User: A tryptophan sits on a loop at this site on my target, methyltransferase-like protein 23 from Poaceae. How does my minibinder meet it?

Target: METAALASSSTAEVEAGRRADADAAPPRMTTVSKHYFGGASSDRDHDLRVDIVENIEEDYGMFVWPCSVILAEYMWQQRSRFIGSKVVELGAGTSLPGLVAAKVGADVTLTDIAHNTEVLNNIRQVCRLNNVNCSVLGLTWGEWDEPIFDLHPDVILGADVLYDSAKFDDLFATVTFLLENSPGAVFITTYHNRSGHHLIEFSMVKWGLKCIKLLDGFSFLPSSKAASLQGNIQLVEIALAKQKPNCPSAD

Starting binder: MSSRRRRGRVSGRFSPRILFRLARQFREVDFTKEEKVEIMDAAAEEPNDEEAEEEIDRYSEEARRRKR

Backbone model:
């Protein structure tokens, strides 16, 4: 019964899909990069490999950047913490950190801006390439509508999402909503430590957020990865400050 | 059309205080998705944060009384 219904729907969907494919964006140049984790022994295979589709077109939103590499390594090194957890990645792009989370046992939703169907479809392709069953969701920062209401993450990820101070309010409104809906949740993010850093701290205070962990992003990278990357990148864990509004403790 | 475009947007409509209140009530009370949008629209029409909080709380109290 279900098979026959699916076959009938497939026939109608194929004709509709054929028309949509005819309007698809022009072909692009892409490459697949391989990202390895674990395997301290030099004579062994790595414990984990993630394959990422990178787009080399002029709008390079589909490259694996240093912030993504560092956050992905953190997800690997902290992997026991994420087993069975619900993870949402904001601005997933190539999705390397979220894919590592999925491969180590998290229940992952990968998100990027809702109107960019090309990026969202690429994320679905990368999930298929890596044999992971991640949810893929369009989610525009600063918008609270039907998609965001279904998310209840234990962990929110964001690699290189703090680059444009004009977007900080939208980003932190989204993060605040998700954190308030999920007691004990944390936002783990990597960003370039540059001249605009004080605006990040100001925005955190504005939105009732506090830094609960701060690391130099290179302090935990394997030396081989650190040698191939450049930048001054921080990893921070951020939580709601509300847990201590009536407590004078020095947290 | 134009109301649809603005329906989900929260930054610029609300202070962080009000956004925290909305998020907390949406966690504590099992509103439908349509109700969440309605509550945000109603709160955005209030002239200040205090009145917006009272409106949000009114929806929460009414929903709890229904018990469904």
């Amino acid at each position: 019964m279900e098979t026959a219904a699916l076959a009938s729907s497939s026939t109608a969907e194929v004709e509709a899909g054929r028309r949509a494919d005819a309007d698809a964006a022009p072909p692009r140049m892409t490459t697949v990069s391989k990202h390895y984790f674990g395997g301290a022994s030099s004579d062994r295979d790595h414990d984990l490999r993630v394959d990422i589709v990178e787009n080399i077109e002029e709008d390079y939103g589909m490259f694996v950047w240093p912030c993504s590499v560092i956050l992905a390594e953190y997800m690997w090194q902290q992997r026991s913490r994420f087993i069975g957890s619900k993870v949402v990645e904001l601005g997933a792009g190539t999705s390397l950190p979220g894919l590592v989370a999925a491969k180590v046992g998290a229940d992952v939703t990968l998100t990027d801006i809702a109107h960019n169907t090309e990026v969202l479809n690429n994320i679905r392709q990368v999930c298929r390439l890596n044999n992971v069953n991640c949810s893929v969701l369009g989610l525009t920062w600063g918008e609270w509508d039907e998609p965001i209401f279904d998310l209840h993450p234990d962990v929110i990820l964001g690699a290189d999402v703090l680059y444009d101070s004009a977007k900080f309010d939208d980003l932190f409104a989204t993060v605040t909503f998700l954190l308030e809906n999920s007691p004990g949740a944390v936002f783990i993010t990597t960003y370039h430590n540059r001249s605009g850093h004080h605006l990040i701290e100001f925005s955190m205070v504005k939105w009732g957020l506090k830094c609960i962990k701060l690391l130099d992003g290179f302090s935990f990278l394997p030396s081989s990865k650190a040698a191939s990357l450049q930048g001054n990148i921080q990893l921070v864990e951020i939580a709601l400050a509300k847990q201590k509004p009536n407590c004078p403790s020095a947290d | 059309m134009s109301s649809r475009r603005r329906r989900g947007r929260v930054s610029g409509r609300f202070s962080p205080r009000i956004l925290f209140r909305l998020a907390r009530q949406f966690r504590e009370v099992d509103f439908t998705k349509e109700e969440k949008v309605e509550i945000m629209d109603a709160a955005a029409e209030e002239p200040n944060d205090e009145e917006a909080e009272e409106e949000i709380d009114r929806y929460s109290e009414e929903a709890r009384r229904r018990k469904r």

Reply: Every structure and every gain, loss or tie here is computed, not measured. That tryptophan, Trp144, touches the binder's Leu19 and Leu22 in helix 1 and Met40 in helix 2. Helix 1 also reaches the target's Phe177 and Trp207, and helix 2 its Glu146, Phe149 and Asp150. Each candidate is compared with the template, the best design so far.

User: I only have budget for candidates that improve binding. Does R24L with E34M qualify?

Reply: It doesn't; predicted binding goes down. Replacing binder Glu34 removes a like charge near target Glu146, but replacing Arg24 sacrifices a salt bridge to target Glu180. That loss may dominate, though no reliable pose emerges.

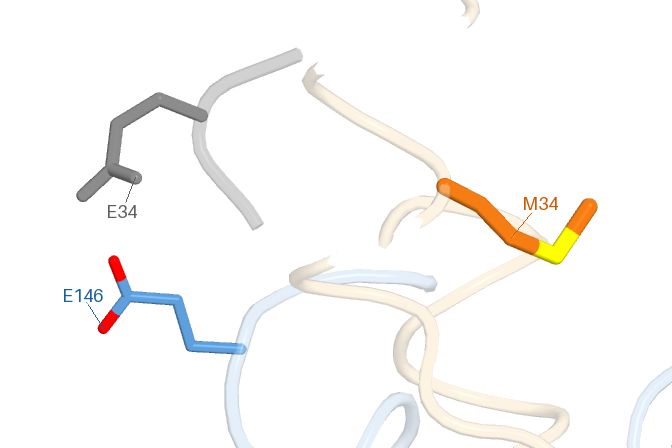
E34M on the earlier pose near target Glu146, with the old side chain gray, the new orange and target residues blue. Each close-up shows one of several predicted models, with close polar atoms joined by dashes; the text counts only contacts that most of the models share.

User: Could R9F with R27L cost the binder some grip?

Reply: Yes, the modelled grip loosens. Binder loop residue Arg9 only grazes target Glu143, while Arg27 hydrogen-bonds to the backbone of target Glu180. Leucine's side chain cannot do that, a possible cause, although the candidate's placement is uncertain.

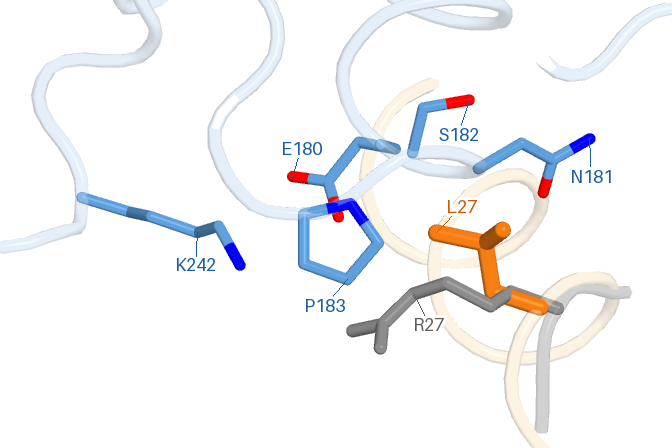
R27L on the earlier pose, near target Glu180 and Pro183.

User: Is it correct that P16W outperforms the template?

Reply: No, it is predicted to underperform. Pro16, in helix 1, rests against target Lys206 and Trp207. Tryptophan may be too bulky there, but there is no dependable pose to check.

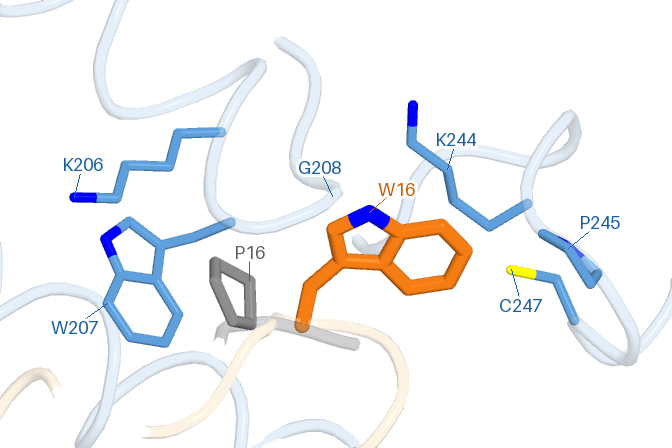
P16W near target Lys206 and Trp207.

User: Does F26Y with R27L earn a place in my budget?

Reply: It doesn't; computed binding falls. Tyrosine adds a hydroxyl where binder Phe26 meets target Phe149 and Phe177, and Arg27's hydrogen bond goes again. Either could hurt, and the new arrangement is unresolved.

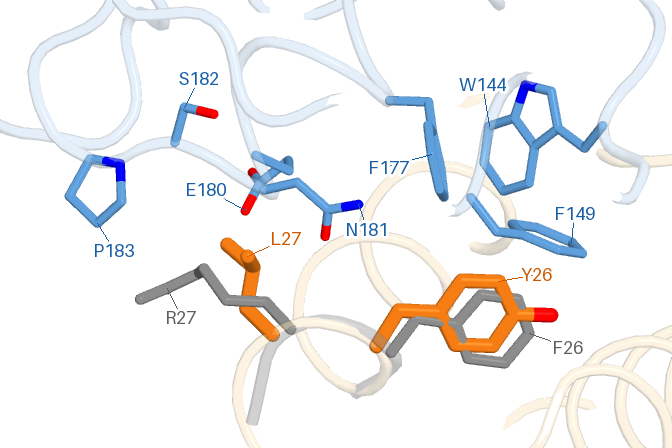
F26Y and R27L on the earlier pose, near target Phe149, Phe177 and Glu180.

User: Could A23L with V37I weaken the hold?

Reply: No, the predicted hold tightens, and both replacements enter the template. Binder Ala23 touches target Phe177 and Glu180; in a shifted pose, Leu23 reaches Trp144, Ala173, Thr176, Phe177 and Trp207. In helix 2, Val37 hardly reaches target Phe149, whereas Ile37 lies against it and Glu146. The larger side chains probably fill space better, though their contributions cannot be separated.

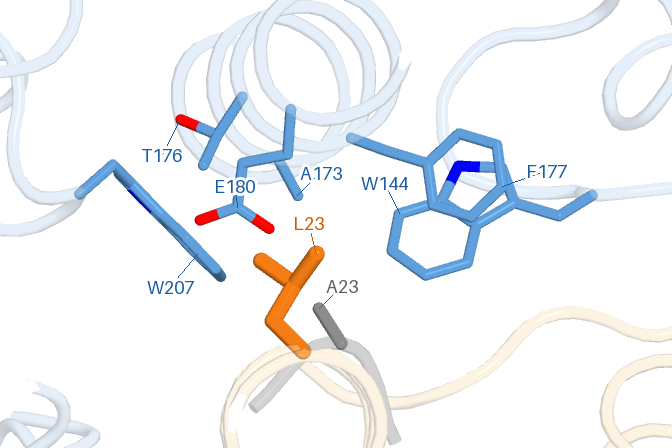
A23L near target Trp144, Phe177 and Trp207, with the old binder laid onto the new pose.

User: Is it fair to say F14A beats this template?

Reply: No, it falls far behind in the predictions. Binder loop residue Phe14 only brushes target Gly142 and Asp170, and the candidate cannot be placed reliably, so contacts don't explain a drop this large.

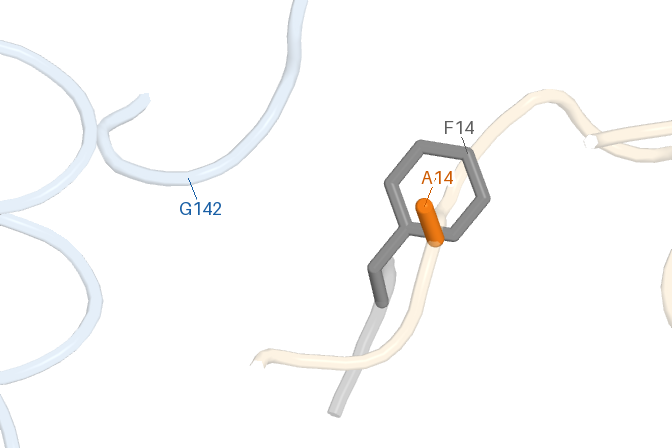
F14A near target Gly142.

User: Would L23K with E28D qualify for funding?

Reply: It wouldn't; expected binding declines. Binder Lys23 hydrogen-bonds to target Asn181 and the Phe177 backbone, but gives up leucine's contacts with Trp144, Ala173, Thr176 and Trp207 as the pose shifts. Those bonds seem a poor trade for nonpolar packing. Binder position 28 has no lasting contact either way.

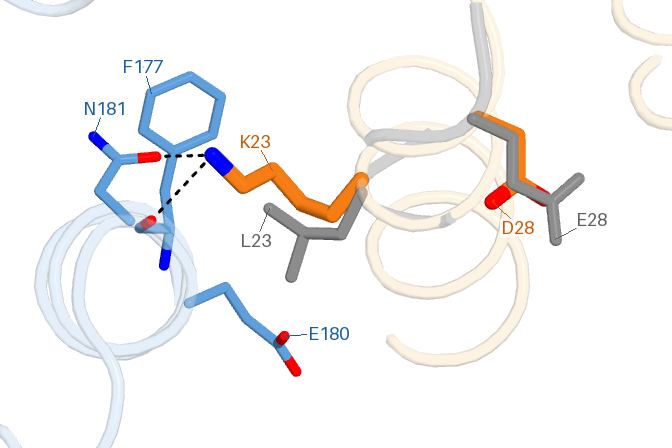
L23K and E28D on the new pose, with target Phe177, Glu180 and Asn181.

User: Might K33L with I37A cost some grip?

Reply: Yes, the computed grip loosens greatly, leaving no trustworthy pose. Binder Lys33 loses its salt bridge to target Asp150, and alanine probably cannot match Ile37's reach to target Glu146 and Phe149. Both may matter.

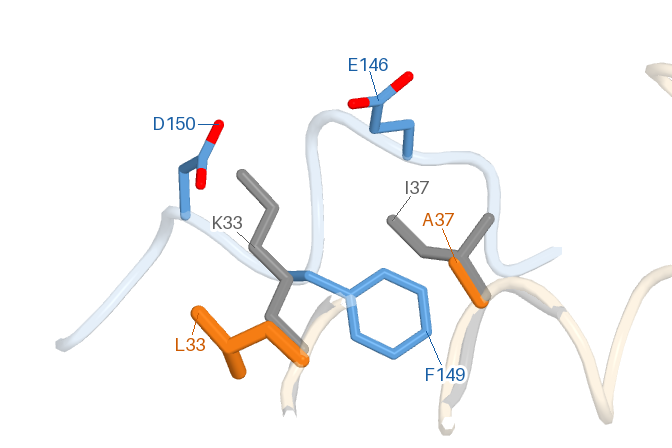
K33L and I37A on the earlier pose, near target Glu146, Phe149 and Asp150.

User: Can I say F20M outperforms the template?

Reply: You can, as a prediction, and Met20 is carried forward. This helix 1 position touches target Lys206 and Trp207 before and after, so the contacts leave the gain unexplained. A flexible chain may fit more easily than a ring.

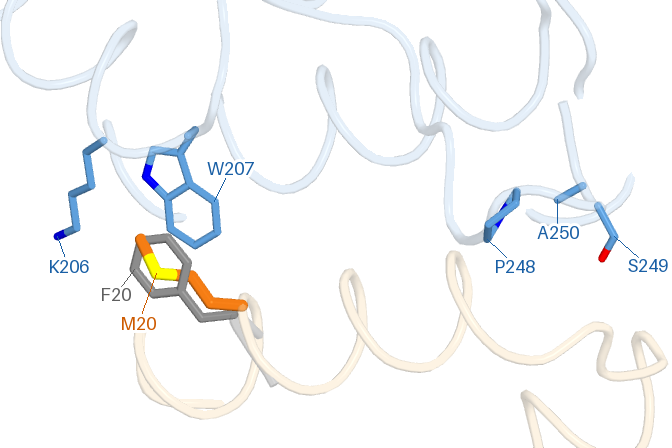
F20M near target Lys206 and Trp207.

User: Is F14S with K36R worth my budget?

Reply: It isn't; modelled binding drops. Binder Ser14 gains contacts, including a hydrogen bond to target Asp170, but Arg36 only skims target Phe149, where Lys36 packs. The pose shifts, and binder Met20 leaves target Lys206 and Trp207. The lost packing may outweigh the new bond.

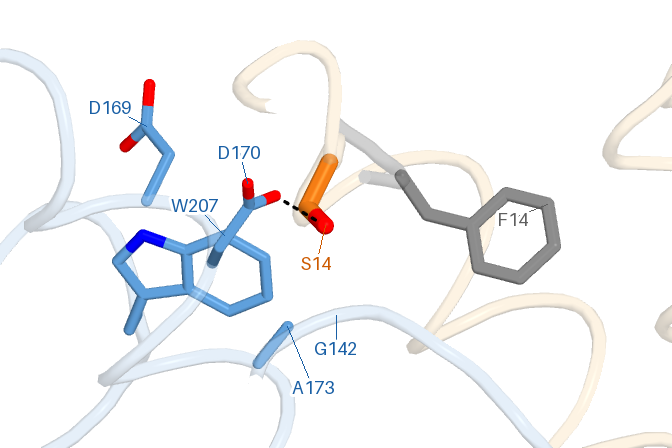
F14S on the new pose, near target Asp169, Asp170 and Trp207.

User: Could S11I with L23H loosen the grip?

Reply: Yes, the predicted grip loosens sharply. Binder loop residue Ser11 has no regular partner, whereas Leu23 lies among target Trp144, Thr176, Phe177 and Trp207. Polar histidine plausibly suits that patch poorly, but with two replacements and no settled pose, this remains inference.

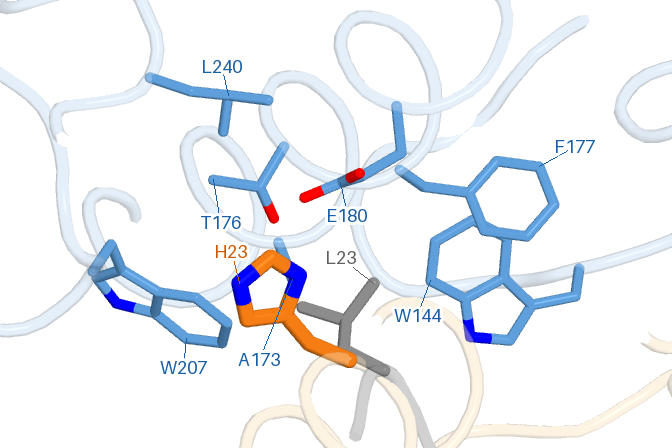
L23H near target Trp144, Phe177 and Trp207.

User: Is it correct that R4L does better than the template?

Reply: No, computed performance is on par, so the template stays. Neither side chain at this binder loop position steadily touches the target, and the contacts traded elsewhere as the pose shifts seem to balance.

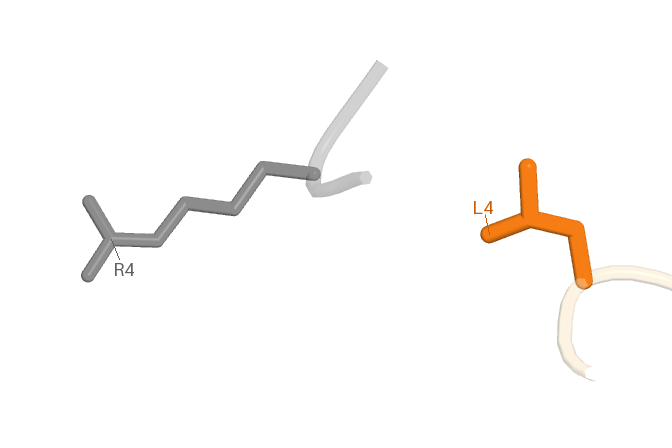
R4L on the new pose, with no target residue close enough to draw.

User: Does R6M with M40A make the budget?

Reply: It doesn't; predicted binding is about flat. Binder loop position 6 stays unengaged. Met40 lies on target Trp144 and Phe149, while Ala40 scarcely reaches Trp144. In the shifted pose, a new salt bridge from binder Arg13 to target Asp145 may compensate.

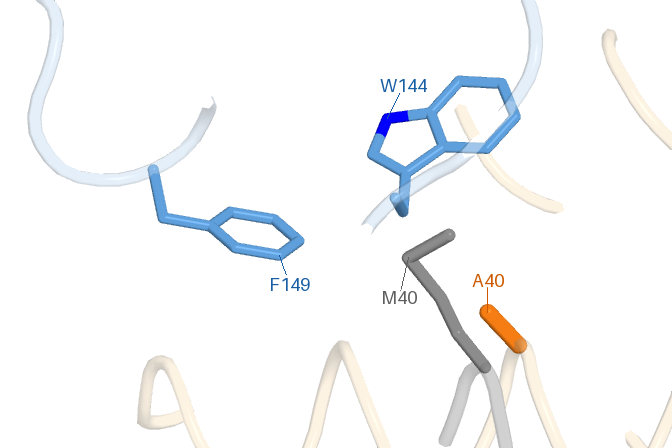
M40A near target Trp144 and Phe149.

User: Could R6N with M20L cost any grip?

Reply: No, the modelled grip tightens, and both join the template. Binder position 6 still lacks a steady partner, and Leu20 keeps target Trp207 but releases Lys206. The pose shifts, bringing binder Val10 and Phe14 onto target Trp144, while binder Leu23 leaves both tryptophans. The added loop packing may help, but neither replacement can take sole credit.

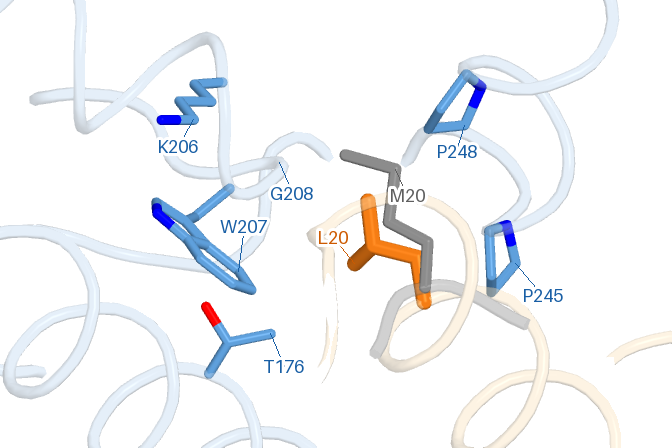
M20L on the new pose, near target Lys206 and Trp207.

User: Is it accurate that R24H with K33Y outperforms that template?

Reply: No, it is predicted to underperform by a wide margin. Binder position 24 now has no stable contact with either side chain. Tyr33 hydrogen-bonds to the backbone of target Glu146 but forfeits lysine's salt bridges to Glu146 and Asp150, suggesting this acidic patch prefers a positive charge. Binder Leu20 also slips off target Trp207.

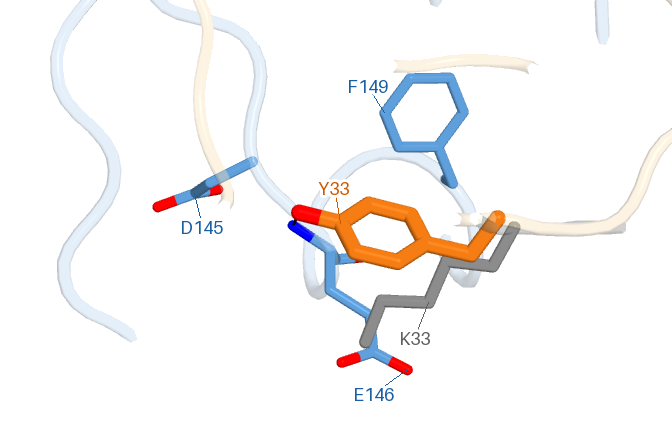
K33Y on the new pose, near target Asp145, Glu146 and Phe149.

User: Would L20R with M40Q qualify for my budget?

Reply: It wouldn't; computed binding falls steeply. In a different pose, binder Arg20 touches target Lys206 and Trp207. Binder Gln40 hydrogen-bonds to the backbone of target Trp144 but lacks methionine's contacts with Phe149 and Phe177. Polar groups probably suit these aromatic surfaces poorly.

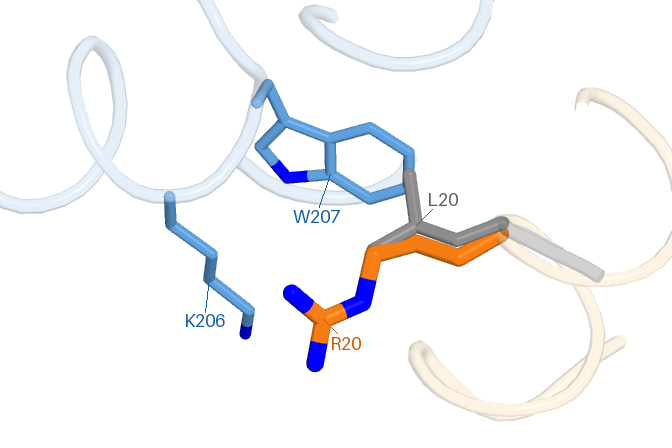
L20R on the new pose, near target Lys206 and Trp207.

User: Might R9F with R24I weaken the hold?

Reply: Yes, the expected hold weakens. Binder Arg9 lies against target Asp145, whereas Phe9 merely grazes Glu143; that acidic loop may prefer arginine. Binder position 24 remains unengaged, and Leu20 loses target Trp207.

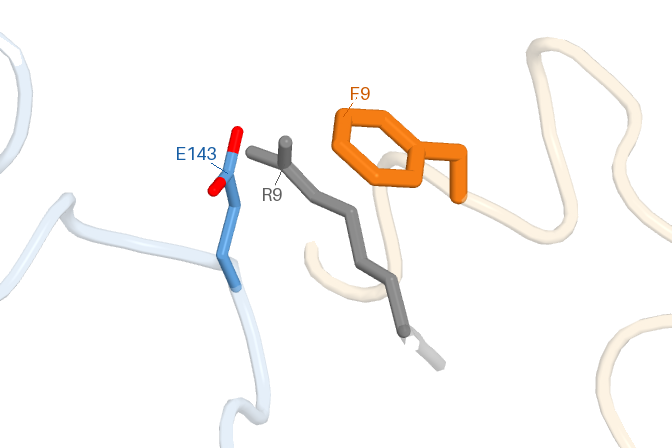
R9F on the new pose, near target Glu143.

User: Is it true that L20N with L23Q beats the template?

Reply: No, its predicted performance is far lower. Binder Asn20 loses target Trp207 and hardly reaches Glu180. Binder Gln23 hydrogen-bonds to the backbone of target Phe177 but loses Thr176. Amides apparently cannot replace the leucines' nonpolar packing.

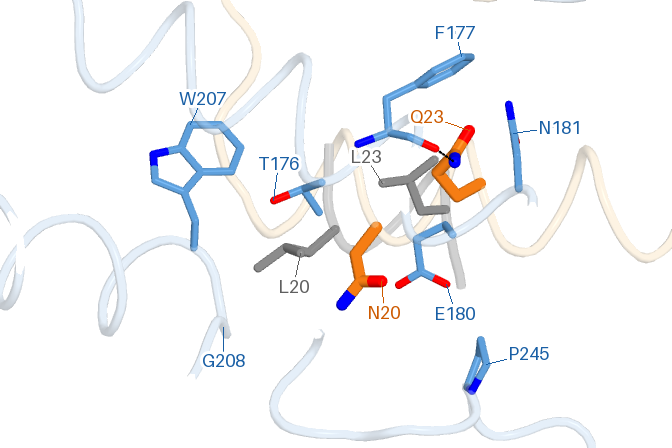
L20N and L23Q near target Thr176, Phe177, Glu180 and Trp207.

User: Which design comes out best, and what does this target want?

Reply: The best carries R6N, F20L, A23L and V37I, and is predicted to bind far better than the start, with a confidently modelled interface.

Final binder: MSSRRNRGRVSGRFSPRILLRLLRQFREVDFTKEEKIEIMDAAAEEPNDEEAEEEIDRYSEEARRRKR

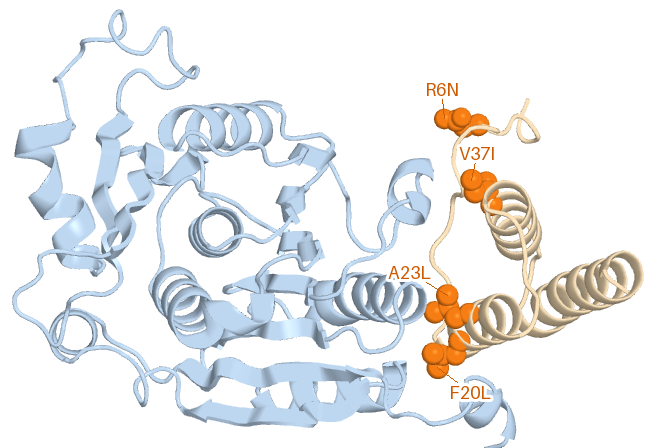
The final complex, with the target pale blue, the binder pale orange and side chains changed from the start as orange spheres.

The predictions favor aliphatic side chains against the target's aromatics. In helix 1, Leu19 meets target Trp144 and Trp207, Leu20 meets Trp207, and Leu23 meets Phe177. In helix 2, Ile37 and Met40 cover target Phe149, although one candidate tolerates alanine at 40. They also favor keeping binder Pro16 and Phe14, the latter joining Val10 on target Trp144.

Around that core, they favor positive charges facing acids: binder Lys33 at target Glu146 and Asp150, binder Arg13 at target Asp170, and binder Arg9 near target Asp145. They disfavor tryptophan at binder position 16 and small residues at 14 and, judging from paired replacements, polar residues at 20 or 23 and neutral ones at 33, even when a new hydrogen bond forms.